# Nanobody swaps against an Enterococcus Ig-like domain

The target is an Ig-like domain-containing protein from Enterococcus, and the sequence here may be just one of its domains. The site is a stretch of threonine-rich strands, flanked by loops that carry prolines and charged residues.

Target sequence: MYFRCGGVVIPATGLTLSPKTSTAVAGTAGNRQLTVAVLPEKATNKNVEFSIQPNTEGLTVSDNGLVTWTDAVSAGVYTTTATTVDGSFKDIHTLTLTEPEG

Starting binder, a 123-residue nanobody: EVQLVESGGGLVQPGRSLTLSCAASGFTFSKYAMGWYRQAPGKQRELVAAIILSYTIYADSVKGRFTISRDNAKNSIYLQMNSLRPEDTALYYCAIAGGDAEDLENPNNYKYWGQGTQVTVSS

Predicted complex (target, then binder):
């Protein structure tokens, strides 16, 4: 067994997604930059996939964790999940868009 | 003007329970995040729990022991604290976040604060 070769793999053991939750008022476009840290720091594969539920026209997340919404996205609760490619570890961010005051 | 009044603090033995209350006045609170923060001597103020609509978050140190709830008709939030430990000793603050809060775990996103209610957990 040759664990000293240059192909040593350090598996991911988890991730953190920050912040955990944010708020904004619906009816105005906005964005939130999410920050991912895959553990351990020396993990060989730090790639992360993002998804948002519910699927909503005008609400997207980029490959780098930038959540963006248009002014047409209604008030509601929207969950962005980050998932490591290696090991499928998950963490979430919850965006709450509230009804405008009037 | 916005006012937040905490109550329910006190001296309790480890393993016991307390319920904190925060009554808010001065505007409609149902659309804003509200939270409980605590500050122990020599430490920075830290999030305990927050609630926005039906979504809740908790500090890892209190998960499974503390429960935040909201009564919109009374413009109030509550913190049920079970299985209290000496490290829960702190001044507990109620706070309201702005409507555009980027991170509910960051105290700088909270615009209105109560004066706090002391919780002391000691033998």
């Amino acid at each position: 067994m040759y664990f000293r070769c240059g192909g040593v793999v350090i598996p991911a053991t988890g991730l953190t997604l920050s912040p955990k939750t944010s708020t904004a008022v619906a009816g105005t476009a906005g964005n939130r930059q999410l920050t991912v840290a895959v553990l351990p720091e020396k993990a060989t594969n730090k790639n992360v996939e993002f998804s948002i539920q519910p699927n909503t026209e005008g609400l997207t997340v980029s490959d780098n964790g930038l959540v963006t919404w248009t002014d047409a996205v209604s008030a509601g609760v929207y969950t962005t999940t980050a998932t490591t490619v290696d090991g499928s570890f998950k963490d979430i961010h919850t965006l709450t868009l509230t009804e405008p005051e009037g | 003007e916005v006012q937040l009044v905490e109550s329910g603090g006190g001296l309790v033995q480890p393993g016991r329970s307390l319920t904190l209350s925060c009554a808010a006045s001065g505007f409609t609170f149902s659309k804003y995040a509200m939270g409980w923060y605590r500050q122990a001597p020599g430490k920075q103020r830290e999030l305990v729990a927050a609630i926005i609509l039906s979504y809740t978050i908790y500090a890892d140190s209190v998960k499974g022991r503390f429960t935040i709830s909201r009564d919109n008709a009374k413009n109030s939030i509550y913190l049920q604290m079970n299985s209290l430990r000496p490290e829960d000793t702190a001044l507990y603050y109620c706070a309201i976040a702005g409507g555009d809060a980027e991170d509910l775990e960051n105290p700088n996103n909270y615009k209105y604060w109560g004066q706090g209610t002391q919780v002391t957990v000691s033998s």

Residues are numbered sequentially along each chain, not by an antibody scheme. All structures and binding changes come from computer modelling, and none is measured.

At the start, the binder's CDR3 loop forms backbone hydrogen bonds with target Thr21 and Thr23 and sets acidic side chains beside target Arg32. CDR2 rests on the threonines, while CDR1 reaches target Glu99 and Glu101. Each candidate is made from, and compared with, the parent sequence, meaning the best design so far.

## K31Y

Is the K31Y candidate predicted to strengthen or weaken binding to the target?

Prediction: Neither; predicted binding stays about the same. In the binder's CDR1, Lys31 lies against target Glu99. Tyrosine keeps that contact and also reaches target Glu101, so its broader surface may offset the loss of a positive charge near an acidic loop. Lys31 stays.

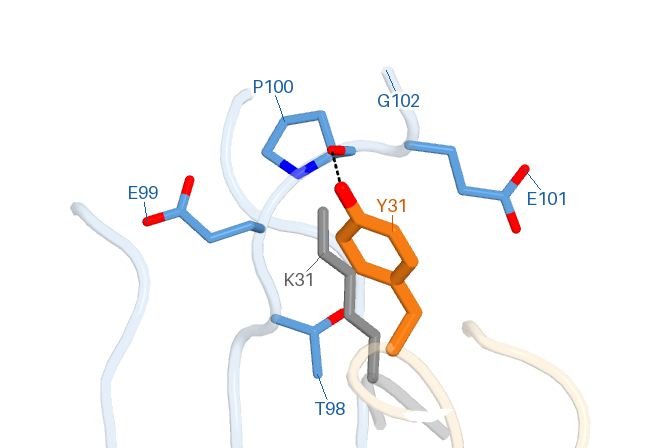
K31Y near target Glu99 and Glu101, with the old side chain in gray, the new one in orange and target residues in blue. Throughout, dashed lines are the polar contacts of just the one model drawn; the text counts only contacts that most of the models share.

## E102T

How does E102T fare against the target compared with the parent sequence?

Prediction: It fares far worse. The binder's Glu102, in CDR3, rests against target Arg32, and with threonine the model finds no reliable way to dock the nanobody. A short, neutral side chain is probably a poor partner for the arginine. The swap is dropped.

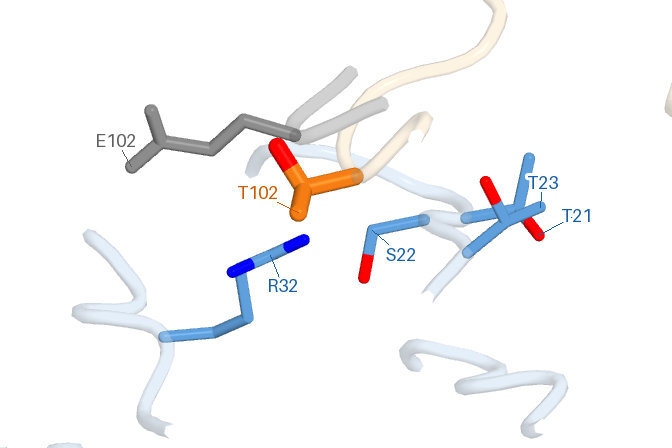
E102T laid onto the parent sequence's pose, near target Ser22 and Arg32.

## A33E

Compared with the parent sequence, does A33E improve binding?

Prediction: No, predicted binding declines sharply. Ala33 in the binder's CDR1 has no consistent contact with the target, yet glutamate here leaves the complex uncertain. The contacts do not explain this, though there may be too little room for a larger, charged group. Ala33 is retained.

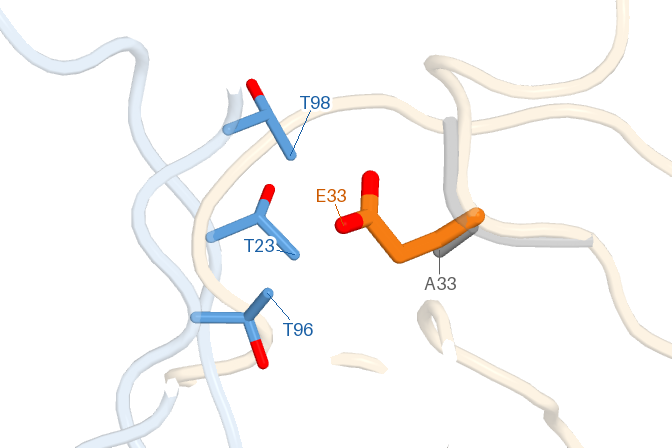
A33E superimposed on the parent sequence's pose, with target Thr23, Thr96 and Thr98.

## Y55L

Is Y55L harmful or helpful to the complex?

Prediction: Helpful, according to the model. Tyr55 in the binder's CDR2 touches target Thr21 and Thr94 and hydrogen-bonds to the latter. Leucine keeps only the packing against Thr94, so added contacts cannot account for the gain. A smaller nonpolar side chain may simply fit the threonine surface more comfortably. Y55L enters the parent sequence.

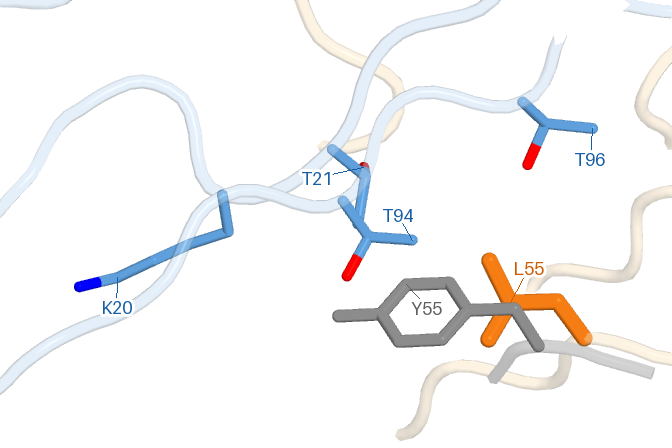
Y55L beside target Thr21, Thr94 and Thr96.

## E102D

Would E102D disrupt binding to the target?

Prediction: Yes, modelled binding is weaker. Aspartate keeps this CDR3 position against target Arg32 and even forms a salt bridge. Elsewhere, binder Ile57 loses target Thr21, binder Asp103 loses target Pro19, and binder Gly99 gives up its backbone hydrogen bond to target Thr23. The shorter acid may pull the loop out of place to reach the arginine. Glu102 stays.

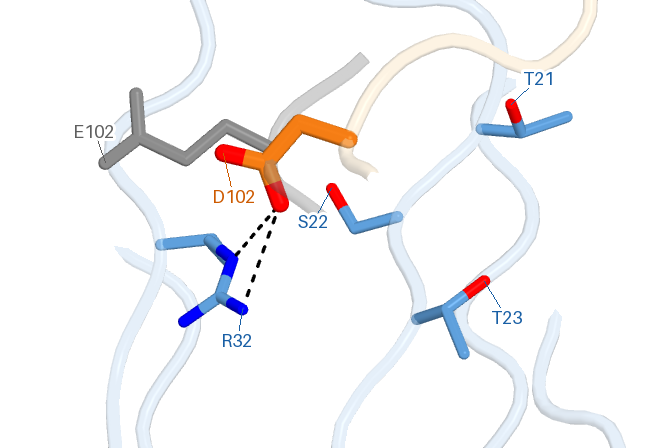
E102D with target Thr21, Thr23 and Arg32.

## D100Q

Is D100Q expected to strengthen or weaken binding?

Prediction: It is expected to weaken it greatly. Asp100 in the binder's CDR3 forms a salt bridge with target Arg32. Glutamine can hydrogen-bond but has no charge, and the candidate has no dependable bound arrangement. This suggests that the charge pair helps anchor the loop. The parent sequence keeps Asp100.

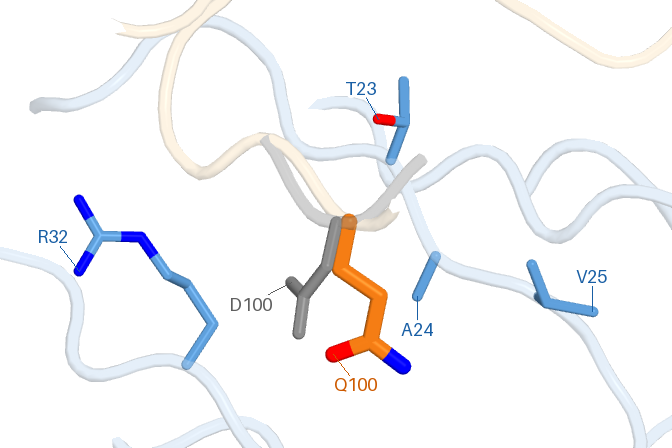
D100Q near target Ala24, Val25 and Arg32.

## E102M

How does the E102M candidate compare with the parent sequence?

Prediction: It does far worse in the model. Methionine is roughly as long as the CDR3 glutamate that leans on target Arg32, but no convincing complex emerges. Length alone appears insufficient here, just as charge alone does with aspartate. The swap is set aside.

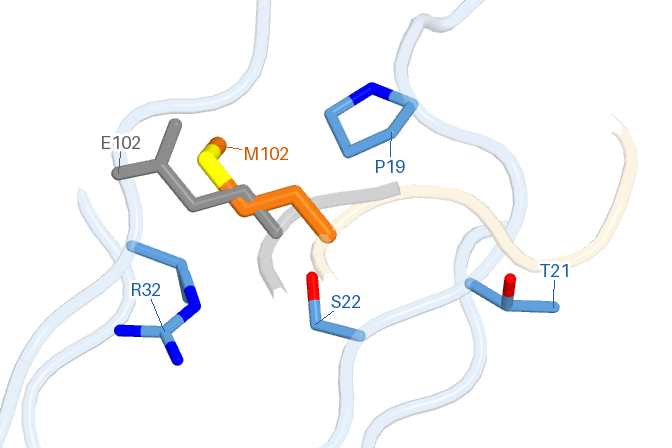
E102M among target Pro19, Thr21, Ser22 and Arg32.

## G98S+G99R

Does G98S+G99R improve binding over the parent sequence?

Prediction: Yes, predicted binding improves greatly. In the binder's CDR3, position 98 only grazes target Thr23, whether it is glycine or serine. Binder Gly99 offers just a backbone hydrogen bond to that threonine. Arg99 keeps it, pairs its backbone with that of target Ala24 and lies against target Val25. It also hydrogen-bonds to target Thr98 and the backbone of target Glu99, and forms a salt bridge with target Glu101.

Arginine's long stem and positive, hydrogen-donating tip seem well suited to reaching from the strand to the acidic loop. The new contacts are arginine's, but neither swap is tried alone, so the gain belongs to the pair. Both are carried forward.

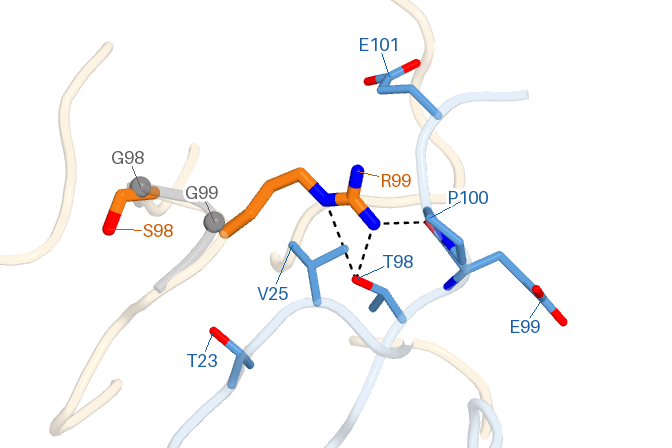
G98S+G99R with target Thr23, Val25, Thr98, Glu99 and Glu101.

## A101Y

Does A101Y help or harm the complex with the target?

Prediction: It harms the modelled complex severely. Ala101 in the binder's CDR3 holds target Thr23 through backbone hydrogen bonds. Tyrosine keeps the backbone-to-backbone bond but trades the other for packing against that threonine, which binder Leu104 no longer touches.

New contacts also appear: binder Ile52 meets target Thr23, binder Asp100 meets target Ala24, and binder Asp103 pairs backbones with target Thr21. They do not compensate, perhaps because the bulky ring distorts a close fit between loop and strand. Ala101 remains.

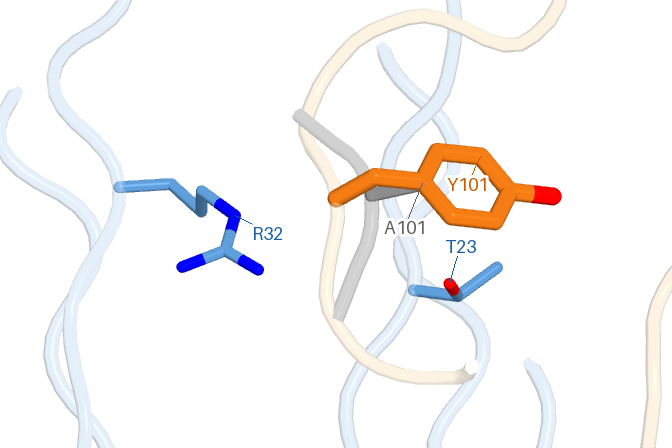
A101Y beside target Thr23 and Arg32.

## L53Y

Would L53Y disrupt binding to the target?

Prediction: No, it enhances computed binding. Leu53 in the binder's CDR2 contacts target Gly76, Val77 and Thr96. Tyrosine leaves the first two, lies across target Thr96 and Thr98, and hydrogen-bonds to the backbone of target Glu99. A ring with a polar tip plausibly suits a threonine surface bordered by exposed backbone. L53Y joins the parent sequence.

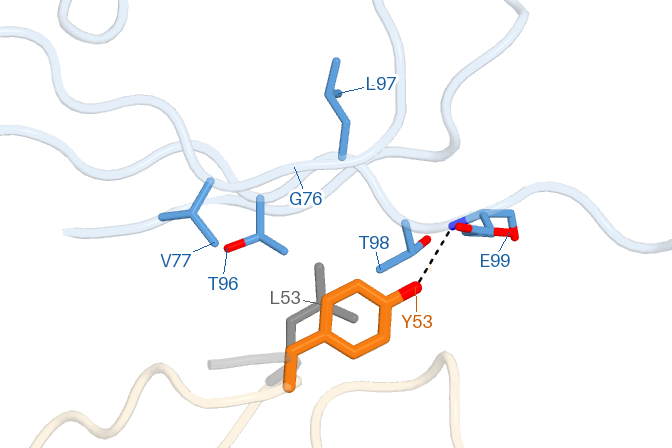
L53Y with target Gly76, Val77, Thr96, Thr98 and Glu99.

## R99Y

Is the R99Y candidate predicted to bind more strongly or more weakly?

Prediction: Much more weakly, by the model's estimate. The binder's Arg99 ties CDR3 to the target from Thr23 across to Glu101. With tyrosine, the nanobody cannot be placed with any certainty. A rigid, neutral ring cannot form the salt bridge and probably misses the side-chain hydrogen bonds too. Arg99 stays.

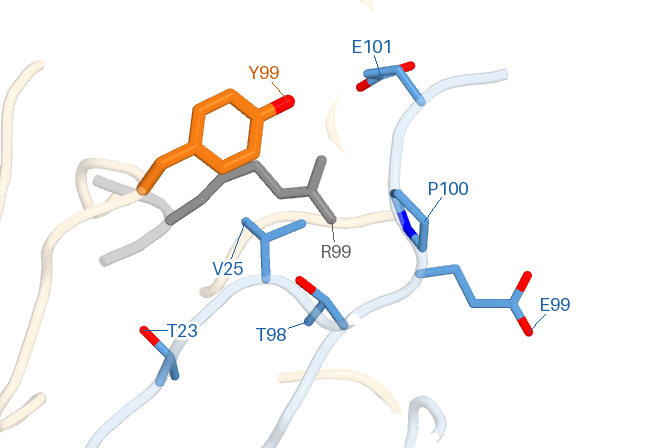
R99Y laid onto the parent sequence's pose, near target Val25, Thr98 and Glu101.

## R99K

How does R99K fare relative to the parent sequence?

Prediction: It fares far worse. Lysine preserves the positive charge at this CDR3 position, yet gives no trustworthy docking. Its single amino group probably cannot replace arginine's broad, flat guanidinium in engaging target Thr98, Glu99 and Glu101 together. The swap is not kept.

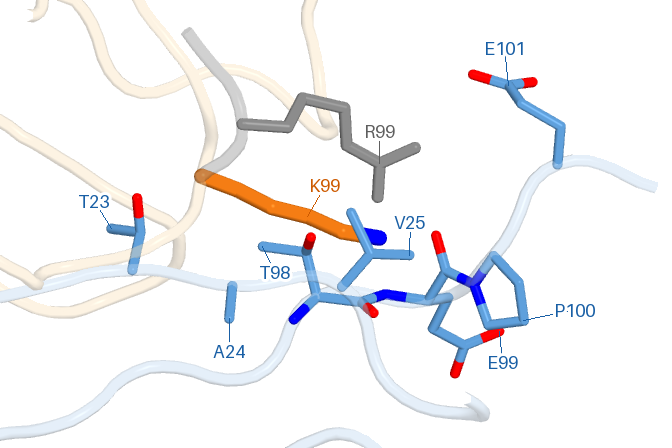
R99K overlaid on the parent sequence's pose, with target Ala24, Thr98, Glu99 and Glu101.

## L55Y+E102W

Set against the parent sequence, does L55Y+E102W improve binding?

Prediction: No, predicted binding declines. In the binder's CDR2, Leu55 touches target Thr94, whereas the restored tyrosine finds no lasting contact. In CDR3, tryptophan rests against target Arg32 as glutamate does, and binder Glu105 gains contact with target Lys20.

An aromatic face can pair with arginine, which may be why this candidate still docks. Tyrosine at 55 has already ranked below leucine, so the decline cannot be pinned on tryptophan. Neither swap is adopted.

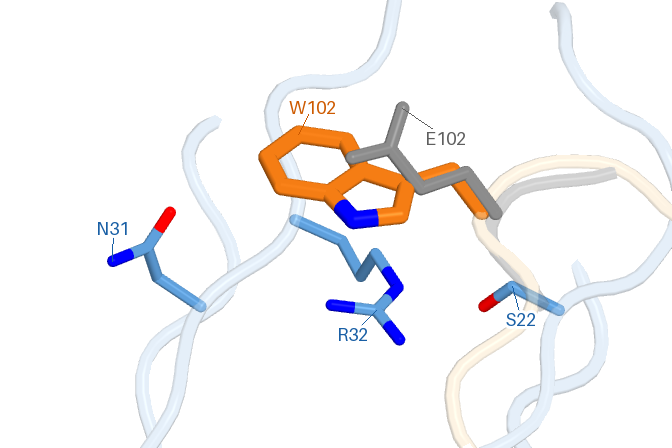
The E102W swap near target Ser22, Asn31 and Arg32.

## N109D

Is N109D harmful or helpful to the complex?

Prediction: Helpful, as computed. Neither asparagine nor aspartate at this position in the binder's CDR3 makes a persistent contact with the target, so the contacts offer no explanation. An indirect effect on the loop's shape or charge is possible. N109D is carried forward.

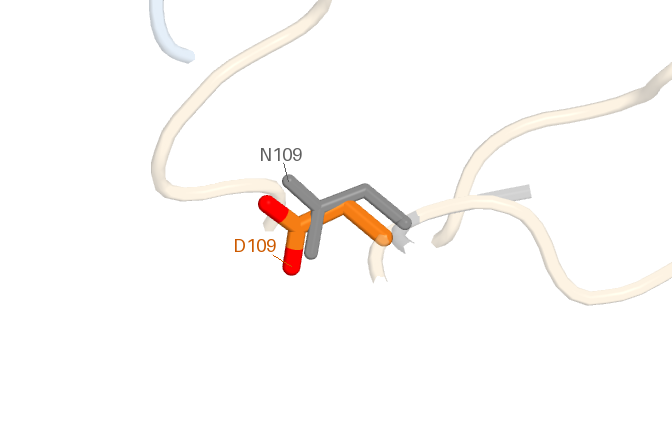
N109D, with no target residue close enough to be drawn.

## R99T

Would R99T disturb binding to the target?

Prediction: Yes, modelled binding is badly disrupted. Replacing the CDR3 arginine with threonine leaves no credible bound structure. Short and uncharged, threonine presumably cannot extend past target Val25 to reach target Thr98 and Glu101. The parent sequence is unchanged.

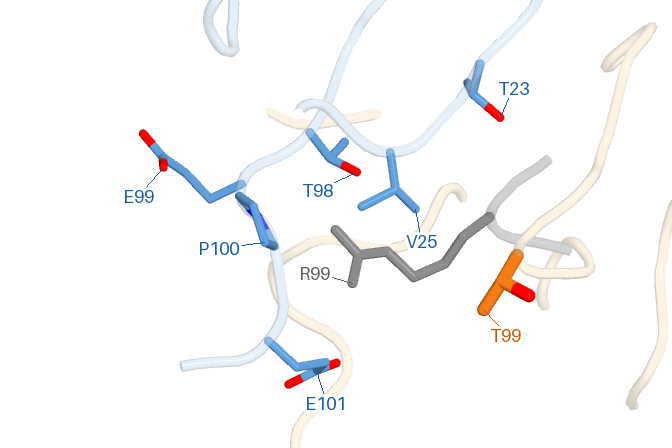
R99T placed on the parent sequence's pose, near target Val25, Thr98 and Glu101.

## D103I

Is D103I predicted to strengthen or weaken binding?

Prediction: It is predicted to weaken it greatly. Asp103 in the binder's CDR3 sits against target Pro19. A hydrophobic side chain might seem a good match for proline, but isoleucine leaves the docking unresolved. That modest contact hardly explains so large a loss; aspartate may also support the loop's shape. Asp103 stays.

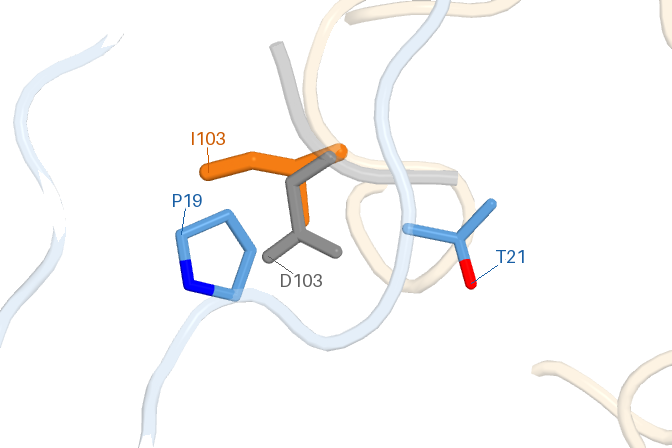
D103I laid onto the parent sequence's pose, beside target Pro19 and Thr21.

## D103F

How does the D103F candidate do against the target, compared with the parent sequence?

Prediction: It does far worse. Aromatic rings often stack on proline, yet phenylalanine in place of the CDR3 aspartate beside target Pro19 yields no reliable complex. Together with isoleucine, this suggests that the position favors a small polar or acidic residue over hydrophobic bulk. The swap is dropped.

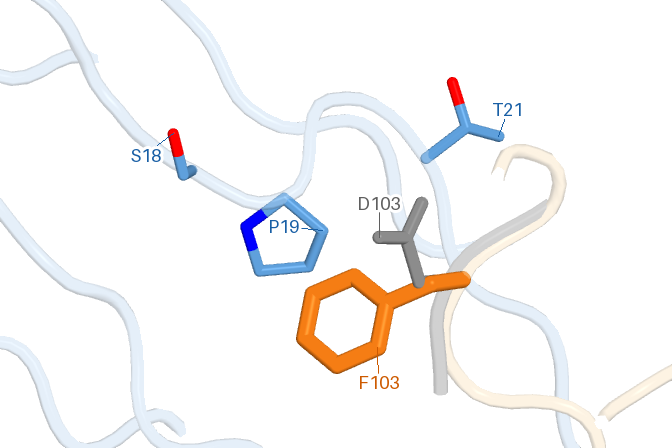
D103F superimposed on the parent sequence's pose, with target Ser18, Pro19 and Thr21.

## Y32E

Does Y32E bind the target better than the parent sequence does?

Prediction: No, expected binding falls steeply. Tyr32 in the binder's CDR1 hydrogen-bonds to target Glu101 in the starting design, but has no stable target contact in the present parent sequence. Even so, glutamate leaves the binder's placement in doubt. The contacts give no clear reason; the ring may brace the binder's loops, or the new charge may repel target Glu101. Tyr32 is retained.

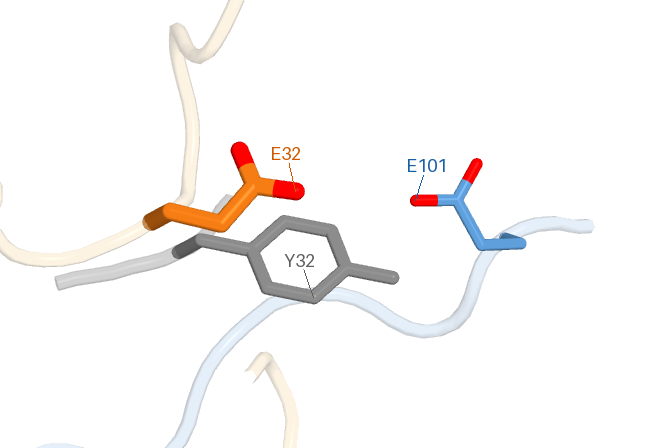
Y32E near target Glu101.

## Y53F

Is Y53F helpful or harmful at the interface?

Prediction: Harmful to the predicted complex. The swap removes only the hydroxyl from Tyr53 in the binder's CDR2. Phenylalanine still touches target Thr96, but the hydrogen bond to the backbone of target Glu99 is gone, and both this ring and binder Ile52 lose target Thr98. The hydroxyl seems to hold this part of CDR2 in position. Tyr53 stays.

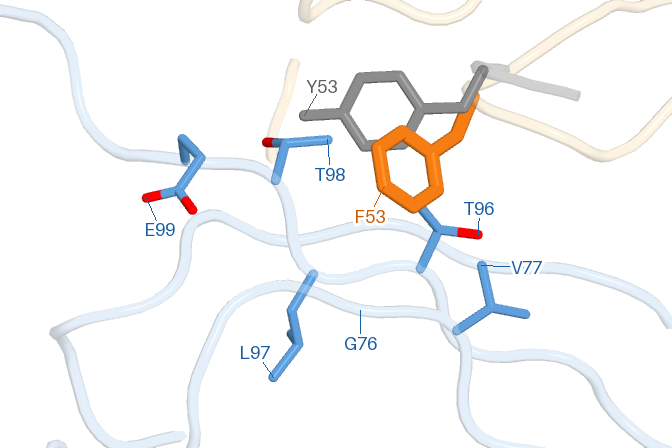
Y53F with target Thr96, Thr98 and Glu99.

## The best design: L53Y+Y55L+G98S+G99R+N109D

This design ranks far above the start, and its interface is predicted with confidence.

Final sequence: EVQLVESGGGLVQPGRSLTLSCAASGFTFSKYAMGWYRQAPGKQRELVAAIIYSLTIYADSVKGRFTISRDNAKNSIYLQMNSLRPEDTALYYCAIASRDAEDLENPNDYKYWGQGTQVTVSS

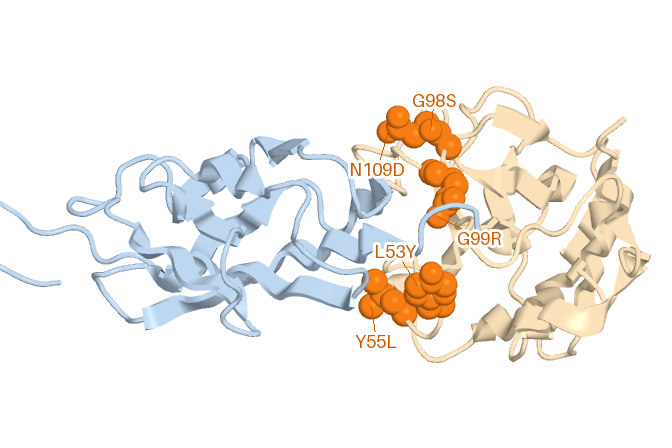
The whole final complex, with the target in pale blue, the binder in pale orange and the side chains that differ from the start as orange spheres.

## What does this target want from a binder?

The predictions favor a CDR3 that runs closely along the target strand from Thr21 to Val25, held by backbone hydrogen bonds from binder Arg99, Ala101 and Leu104. Position 99 favors arginine, which also reaches the target's acidic loop, and position 101 does much better with small alanine than with tyrosine. Binder Asp100 and Glu102 are the preferred partners for target Arg32, with length apparently mattering alongside charge at 102. Binder Asp103 is favored beside target Pro19.

In CDR2, the predictions favor nonpolar side chains over the target's threonines: binder Ile52 on Thr96 and Thr98, Leu55 on Thr94, and Ile57 on Thr21, although the isoleucines are never varied. Binder position 53 does best with tyrosine, whose hydroxyl reaches the target backbone. In CDR1, position 31 accepts lysine or tyrosine about equally. Binder Asp109 is favored without a steady contact, while the separate value of binder Ser98 is unknown.

The predictions argue against lysine, tyrosine or threonine at binder position 99, neutral replacements for the acids facing target Arg32, a large ring at 101 and hydrophobic bulk at 103. They also disfavor glutamate at binder positions 32 and 33, so a residue with little target contact is not necessarily free to change.